Client: The target is an addiction module toxin of the HicA family: MPKLKRISGEEAIKRLEKLGFKQIRRRGSHVVLKKQTSEGEIGCVVPLHKELAIGALRGILKQAKLTVEEFSKV

The starting minibinder is: SEAERIFERLEEYADMLSELFDEFEGDEEAQEILAKTFQIAQTFIKLYIQLLDGEEYAEEEIERELRKYGFSSAYELLDFLTSVVDYFTQ

Consultant: Every structure and binding outcome here comes from computed models of the complex, not from measurement.

Client: A35, in the binder's second helix, makes no lasting contact with the target. How would predicted affinity compare with only A35I changed?

Consultant: It is roughly unchanged. I35 reaches target G55, but binder F21 loses target A56, so the effects may cancel. The starting design remains the reference.

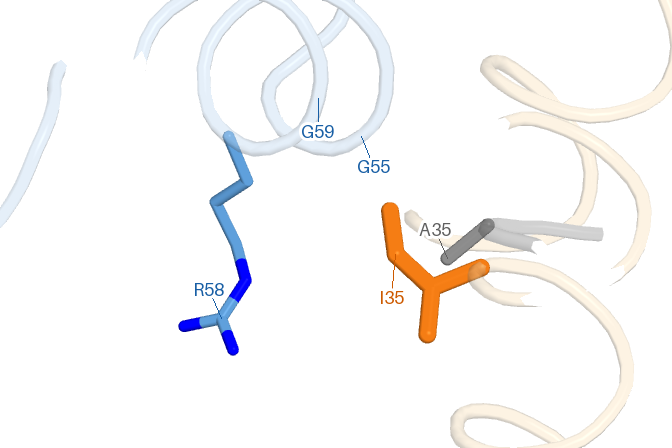
A35I near target G55, R58 and G59, with the old side chain gray, the new one orange and target residues blue. Throughout, dashed lines are the polar contacts of just the one model drawn; the text counts only contacts that most of the models share.

Client: Binder D15 hydrogen-bonds to target H49, and loop residue E55 grazes target K34. Before I order D15E+E55N, does it hurt binding?

Consultant: Yes, predicted binding suffers, and the model cannot place the binder reliably. A longer acid may fit H49 poorly, or the lost loop charge may matter. Neither change is kept.

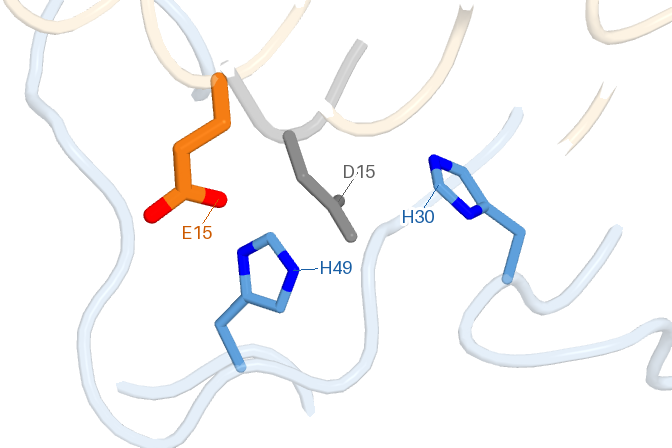
D15E with target H30 and H49.

Client: Q42, in the binder's second helix, lies against target V45 and hydrogen-bonds to its backbone. Is Q42A at least as good as the reference?

Consultant: No, it is predicted to fall short, with no dependable pose. Alanine's side chain cannot hydrogen-bond, which suggests this site prefers a polar group. Q42 stays.

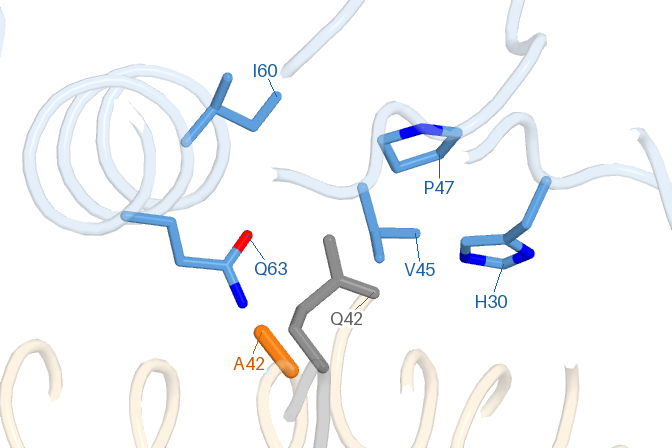
Q42A with target H30, V45, P47, I60 and Q63.

Client: Binder F38, on the same helix, rests on target A56. Where does F38Y land relative to the reference?

Consultant: Above it in the predictions, so it becomes the reference. Y38 keeps A56 and adds target G59, whose lack of a side chain probably leaves room for the longer residue. Binder S18 also meets target G55 and A56, and binder E19 pairs with target R6, though F21 gives up some contact.

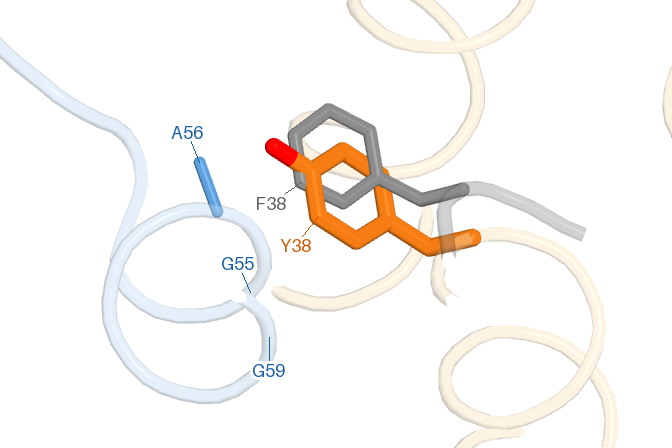
F38Y with target G55, A56 and G59.

Client: Binder D22 forms a salt bridge with target R6 and hydrogen-bonds to the backbone of I54 and G55. Binder K46 touches target V45. Is D22M+K46T stronger or weaker?

Consultant: Much weaker, by prediction, and its placement is uncertain. Methionine cannot reproduce the aspartate's polar bonds, a plausible cause, though the shorter threonine may contribute. Both are dropped.

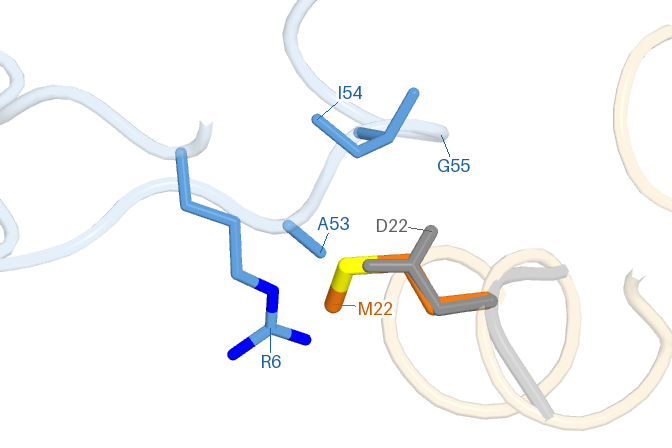
D22M, laid onto the earlier design's pose, with target R6, A53, I54 and G55.

Client: Binder Q39 leans on target K62, while Q42 bonds to the target's V45 backbone and touches Q63. Does Q39V+Q42S reduce the hold?

Consultant: No, the modelled hold becomes far firmer, and both enter the reference. V39 retains K62, and S42 hydrogen-bonds to Q63, so the V45 backbone bond is evidently dispensable. Smaller side chains may seat the helix better, but I cannot divide the credit.

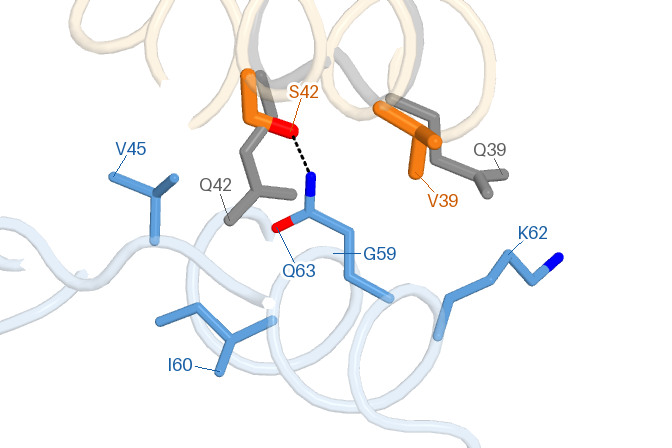
Q39V+Q42S with target V45, G59, I60, K62 and Q63.

Client: E11, in the binder's first helix, touches and hydrogen-bonds to target H30. Imagine E11H alone: how does affinity compare?

Consultant: It is predicted to be lower, so E11 stays. Histidine makes the same kinds of contact, so those don't explain the loss. Glutamate's negative charge may suit this arginine-rich part of the target.

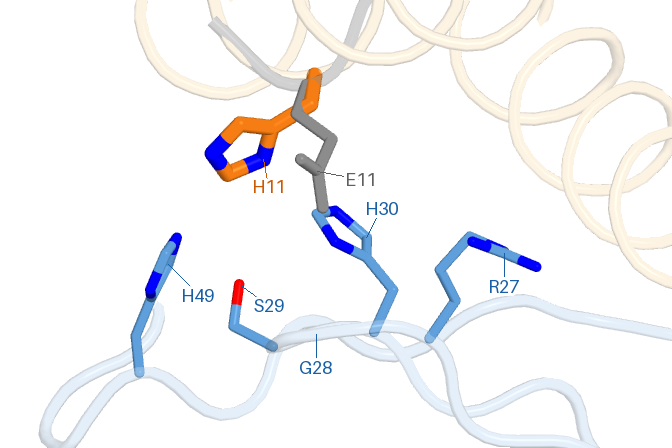
E11H with target R27, G28, S29, H30 and H49.

Client: Binder A35 still makes no consistent contact. Would ordering A35I on the present reference hurt binding?

Consultant: No, it is predicted to help, and it is kept. I35 now covers target G55, R58 and G59. The changes at nearby binder positions 38, 39 and 42 may have positioned it better, so a once-neutral change can be worth revisiting.

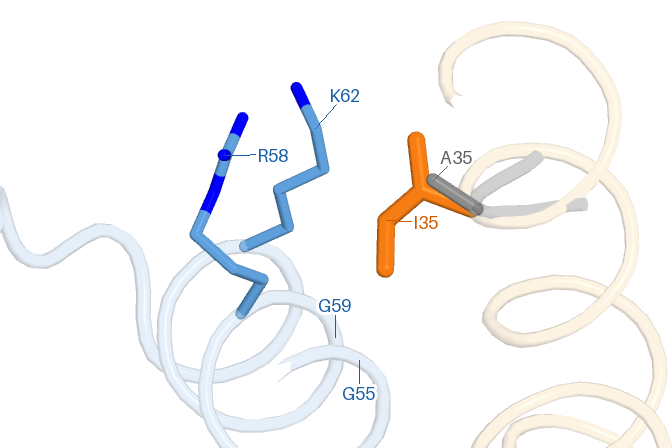
A35I with target G55, R58, G59 and K62.

Client: F21, in the binder's first helix, contacts target I54, G55 and R58. Does F21L clear the bar set by the reference?

Consultant: Yes, it matches it in the predictions, without replacing it. L21 sits on target G55 and A56. Binder E11 gains a bond to target S29's backbone and binder E25 pairs with target R6, while binder S18 and D22 lose contacts. It looks like an even trade.

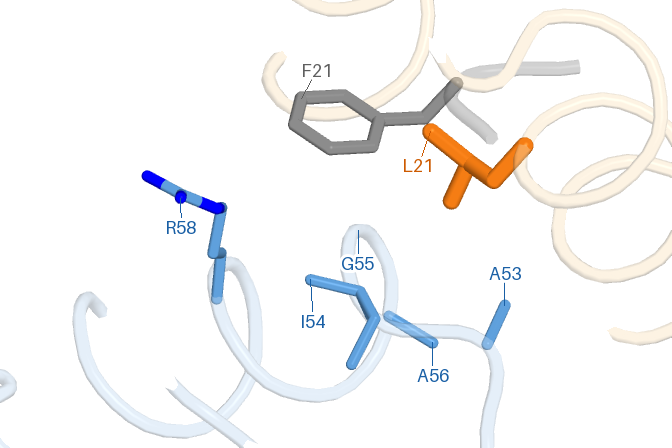
F21L with target A53, I54, G55, A56 and R58.

Client: Binder F7 and L52 both press against target R27, and L52's backbone hydrogen-bonds to it. Where does F7D+L52K land?

Consultant: Far below the reference in predicted binding, so it is discarded. Neither new residue holds a contact, the binder shifts, and its I35, V39 and I45 lose contacts too. R27 seems to favor hydrophobic neighbors along its side chain, and the lysine may also repel it.

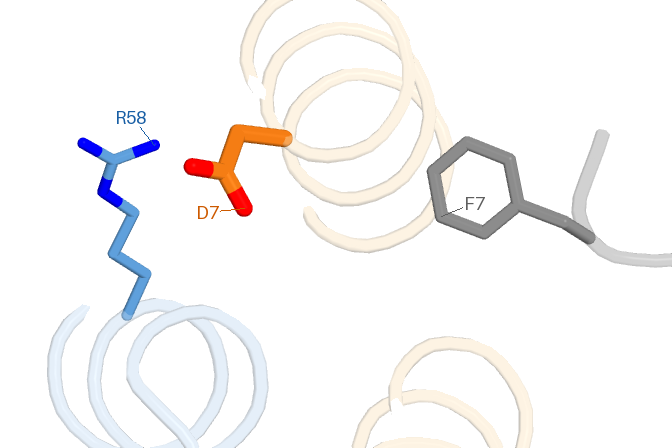
F7D, with the old binder laid onto the new pose and target R58 drawn.

Client: Binder Y38 covers target A56 and G59, and binder E55 now forms a salt bridge with target R25. Stronger or weaker for Y38M+E55D?

Consultant: Far weaker in the model, so neither is kept. D55 retains the bridge, while M38 touches target G55 and A56 but misses G59. Binder I35 also loses G59, and S42 its bond to Q63. The ring may brace this patch, though the shorter acid could share the blame.

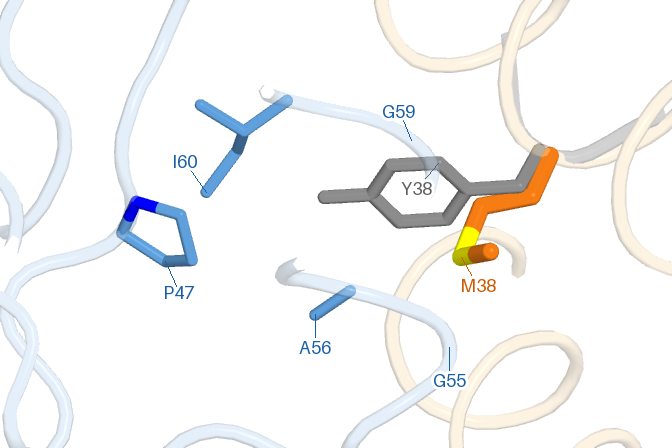
Y38M with target P47, G55, A56, G59 and I60.

Client: Binder F21 still meets target I54, G55 and R58, and T43 in the second helix just brushes target Q63. Does F21L+T43I loosen the hold?

Consultant: No, the predicted hold is firmer, and both are carried forward. L21 brings the same rearrangement as before. Since F21L alone is neutral, T43I appears to make the difference, by itself or with the leucine. I43 has no persistent target contact, so the contacts don't explain why.

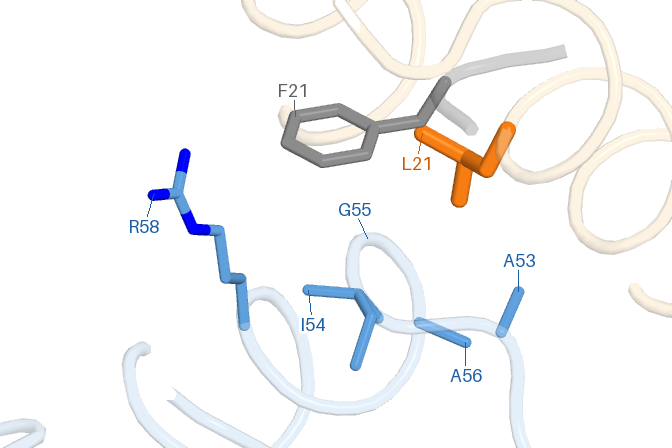
F21L with target A53, I54, G55, A56 and R58.

Client: Binder S42 now only skims target V45 and Q63, while binder D53 forms salt bridges with target R25 and R27. How does affinity compare for S42N+D53A?

Consultant: It is computed to be higher, making this the reference. N42 settles against V45, and A53 still touches R25. Binder E4 now pairs with R27, while binder I45 and K46 gain target V45 and G43 respectively. Closer packing may outweigh the lost bridges, but neither change is isolated.

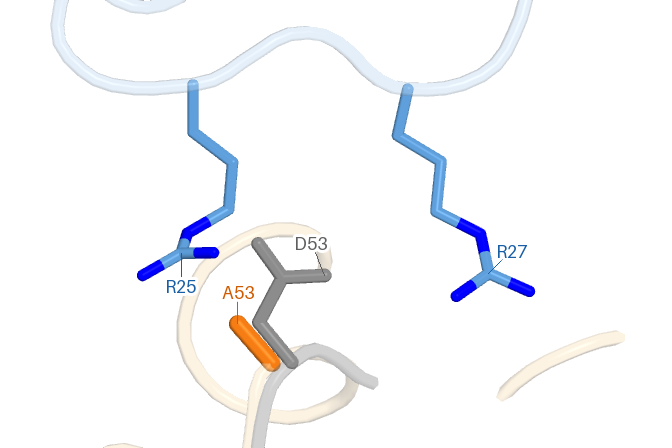
D53A with target R25 and R27.

Client: Binder E55 keeps its salt bridge to target R25. Before E55Y goes on the order sheet, does it hurt?

Consultant: Yes, binding is expected to suffer, so E55 stays. Tyrosine lies against R25, but that contact apparently cannot make up for the lost charge pair.

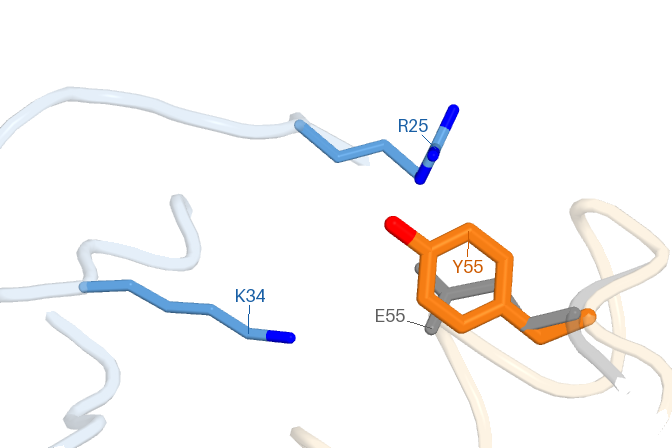
E55Y with target R25 and K34.

Client: Binder E11 hydrogen-bonds to target H30 and to S29's side chain and backbone. Binder loop residue E25 pairs with target R6. Does E11N+E25D at least equal the reference?

Consultant: No, it is predicted to fall far short and is set aside. N11 keeps H30 but loses S29, and D25 no longer holds R6. New hydrogen bonds from binder N42 do not compensate. Both side chains are shorter, so reach may matter, as may the charge at 11.

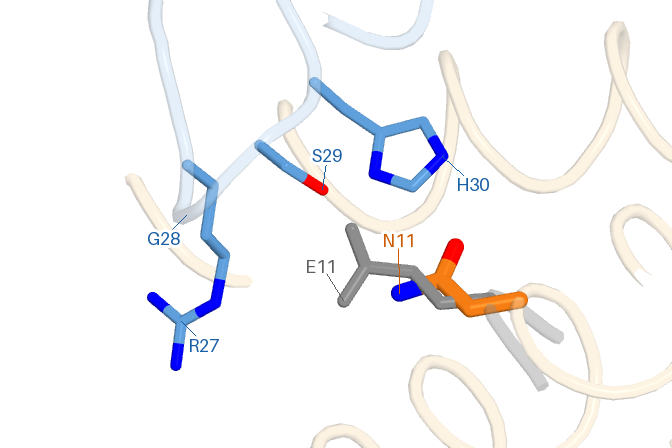
E11N with target R27, G28, S29 and H30.

Client: Binder F7 lies along target R27, and L21 covers target G55 and A56. Where does F7Y+L21N fall?

Consultant: Far below the reference, the predictions say, so it is dropped. Y7 adds a bond to R27's backbone, but N21 loses A56, binder E11 loses target S29, and binder E25 loses target R6. An amide may suit that nonpolar patch poorly, though the tyrosine is not cleared.

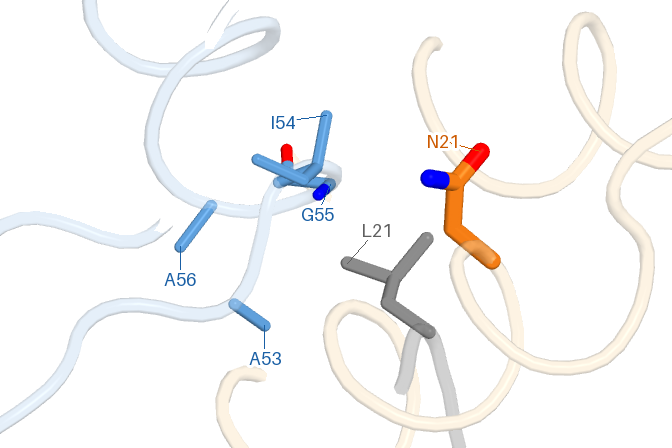
L21N with target A53, I54, G55 and A56.

Client: I49, in the binder's second helix, nestles among target R25, R27 and V32. Is I49W stronger or weaker?

Consultant: Much weaker, as modelled, so I49 stays. Tryptophan also reaches target I24, but binder E11, I45 and K46 lose their respective contacts with target S29, H30 and V45. Its bulk probably props the binder away from the target's strands.

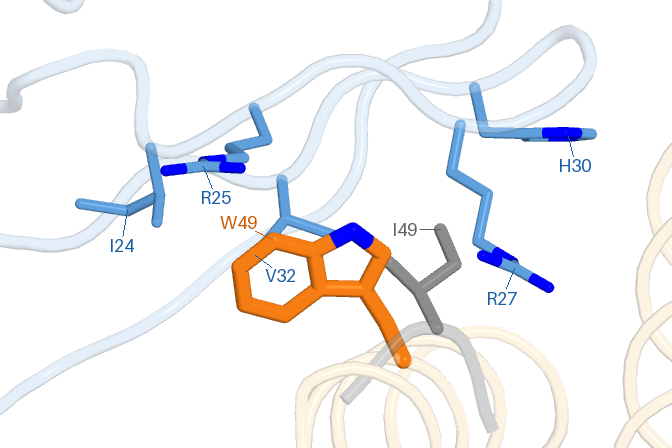
I49W with target I24, R25, R27, H30 and V32.

Client: Binder Q31 hardly reaches target G55, and K46 lies across target V32, G43 and V45. Does Q31N+K46L reduce the hold?

Consultant: No, the predicted hold is essentially unaffected, and the reference stands. N31 remains marginal, while L46 keeps those contacts and adds target C44. Binder Q50 swaps its hydrogen bond from target K34 to R25. Position 46 seems to contribute through its carbon chain more than its charge.

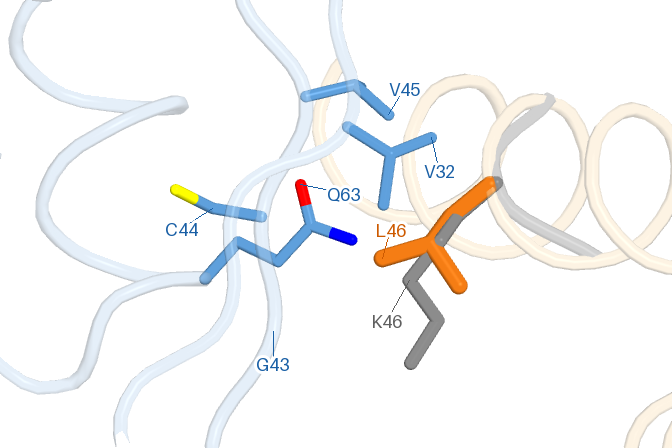
K46L with target V32, G43, C44, V45 and Q63.

Client: Which design is best overall?

Consultant: The one carrying F21L+A35I+F38Y+Q39V+Q42N+T43I+D53A. It is predicted to bind far better than the start, with a confidently modelled interface: SEAERIFERLEEYADMLSELLDEFEGDEEAQEILIKTYVIANIFIKLYIQLLAGEEYAEEEIERELRKYGFSSAYELLDFLTSVVDYFTQ

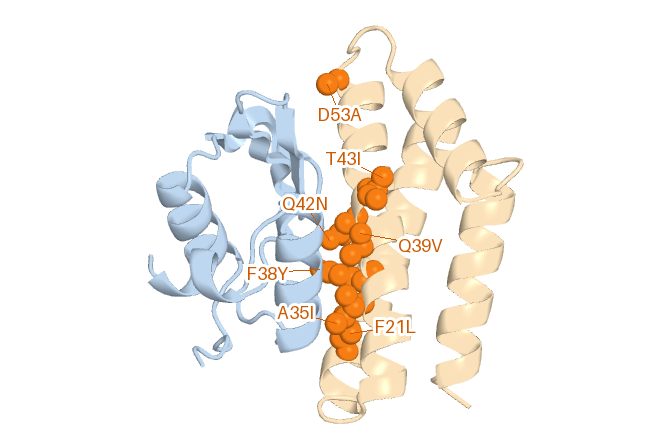
The whole final complex, with the target pale blue, the binder pale orange and side chains that differ from the start as orange spheres.

Client: So what does this target want from a binder?

Consultant: The predictions favor hydrophobic cover for two areas. Over the target helix from G55 to K62, the binder uses leucine or phenylalanine at 21, isoleucine at 35, tyrosine at 38 and valine at 39. Over the strands bearing target R25, R27, H30, V32 and V45, it uses F7, I45, I49 and L52, with lysine or leucine at 46. Between them, position 42 does well with serine or asparagine. I43 and A53 belong to favorable pairs, though their roles are less clear.

Around the edges, the models favor acids: binder E11 for target S29 and H30, D15 for H49, D22 and E25 for R6, E4 for R27, and E55 for R25. They disfavor alanine at 42, tryptophan at 49, histidine at 11 and tyrosine at 55. On the evidence of paired changes only, also avoid shortening the glutamates, replacing D15, D22 or Y38, making 21 polar, or putting charges at 7 and 52.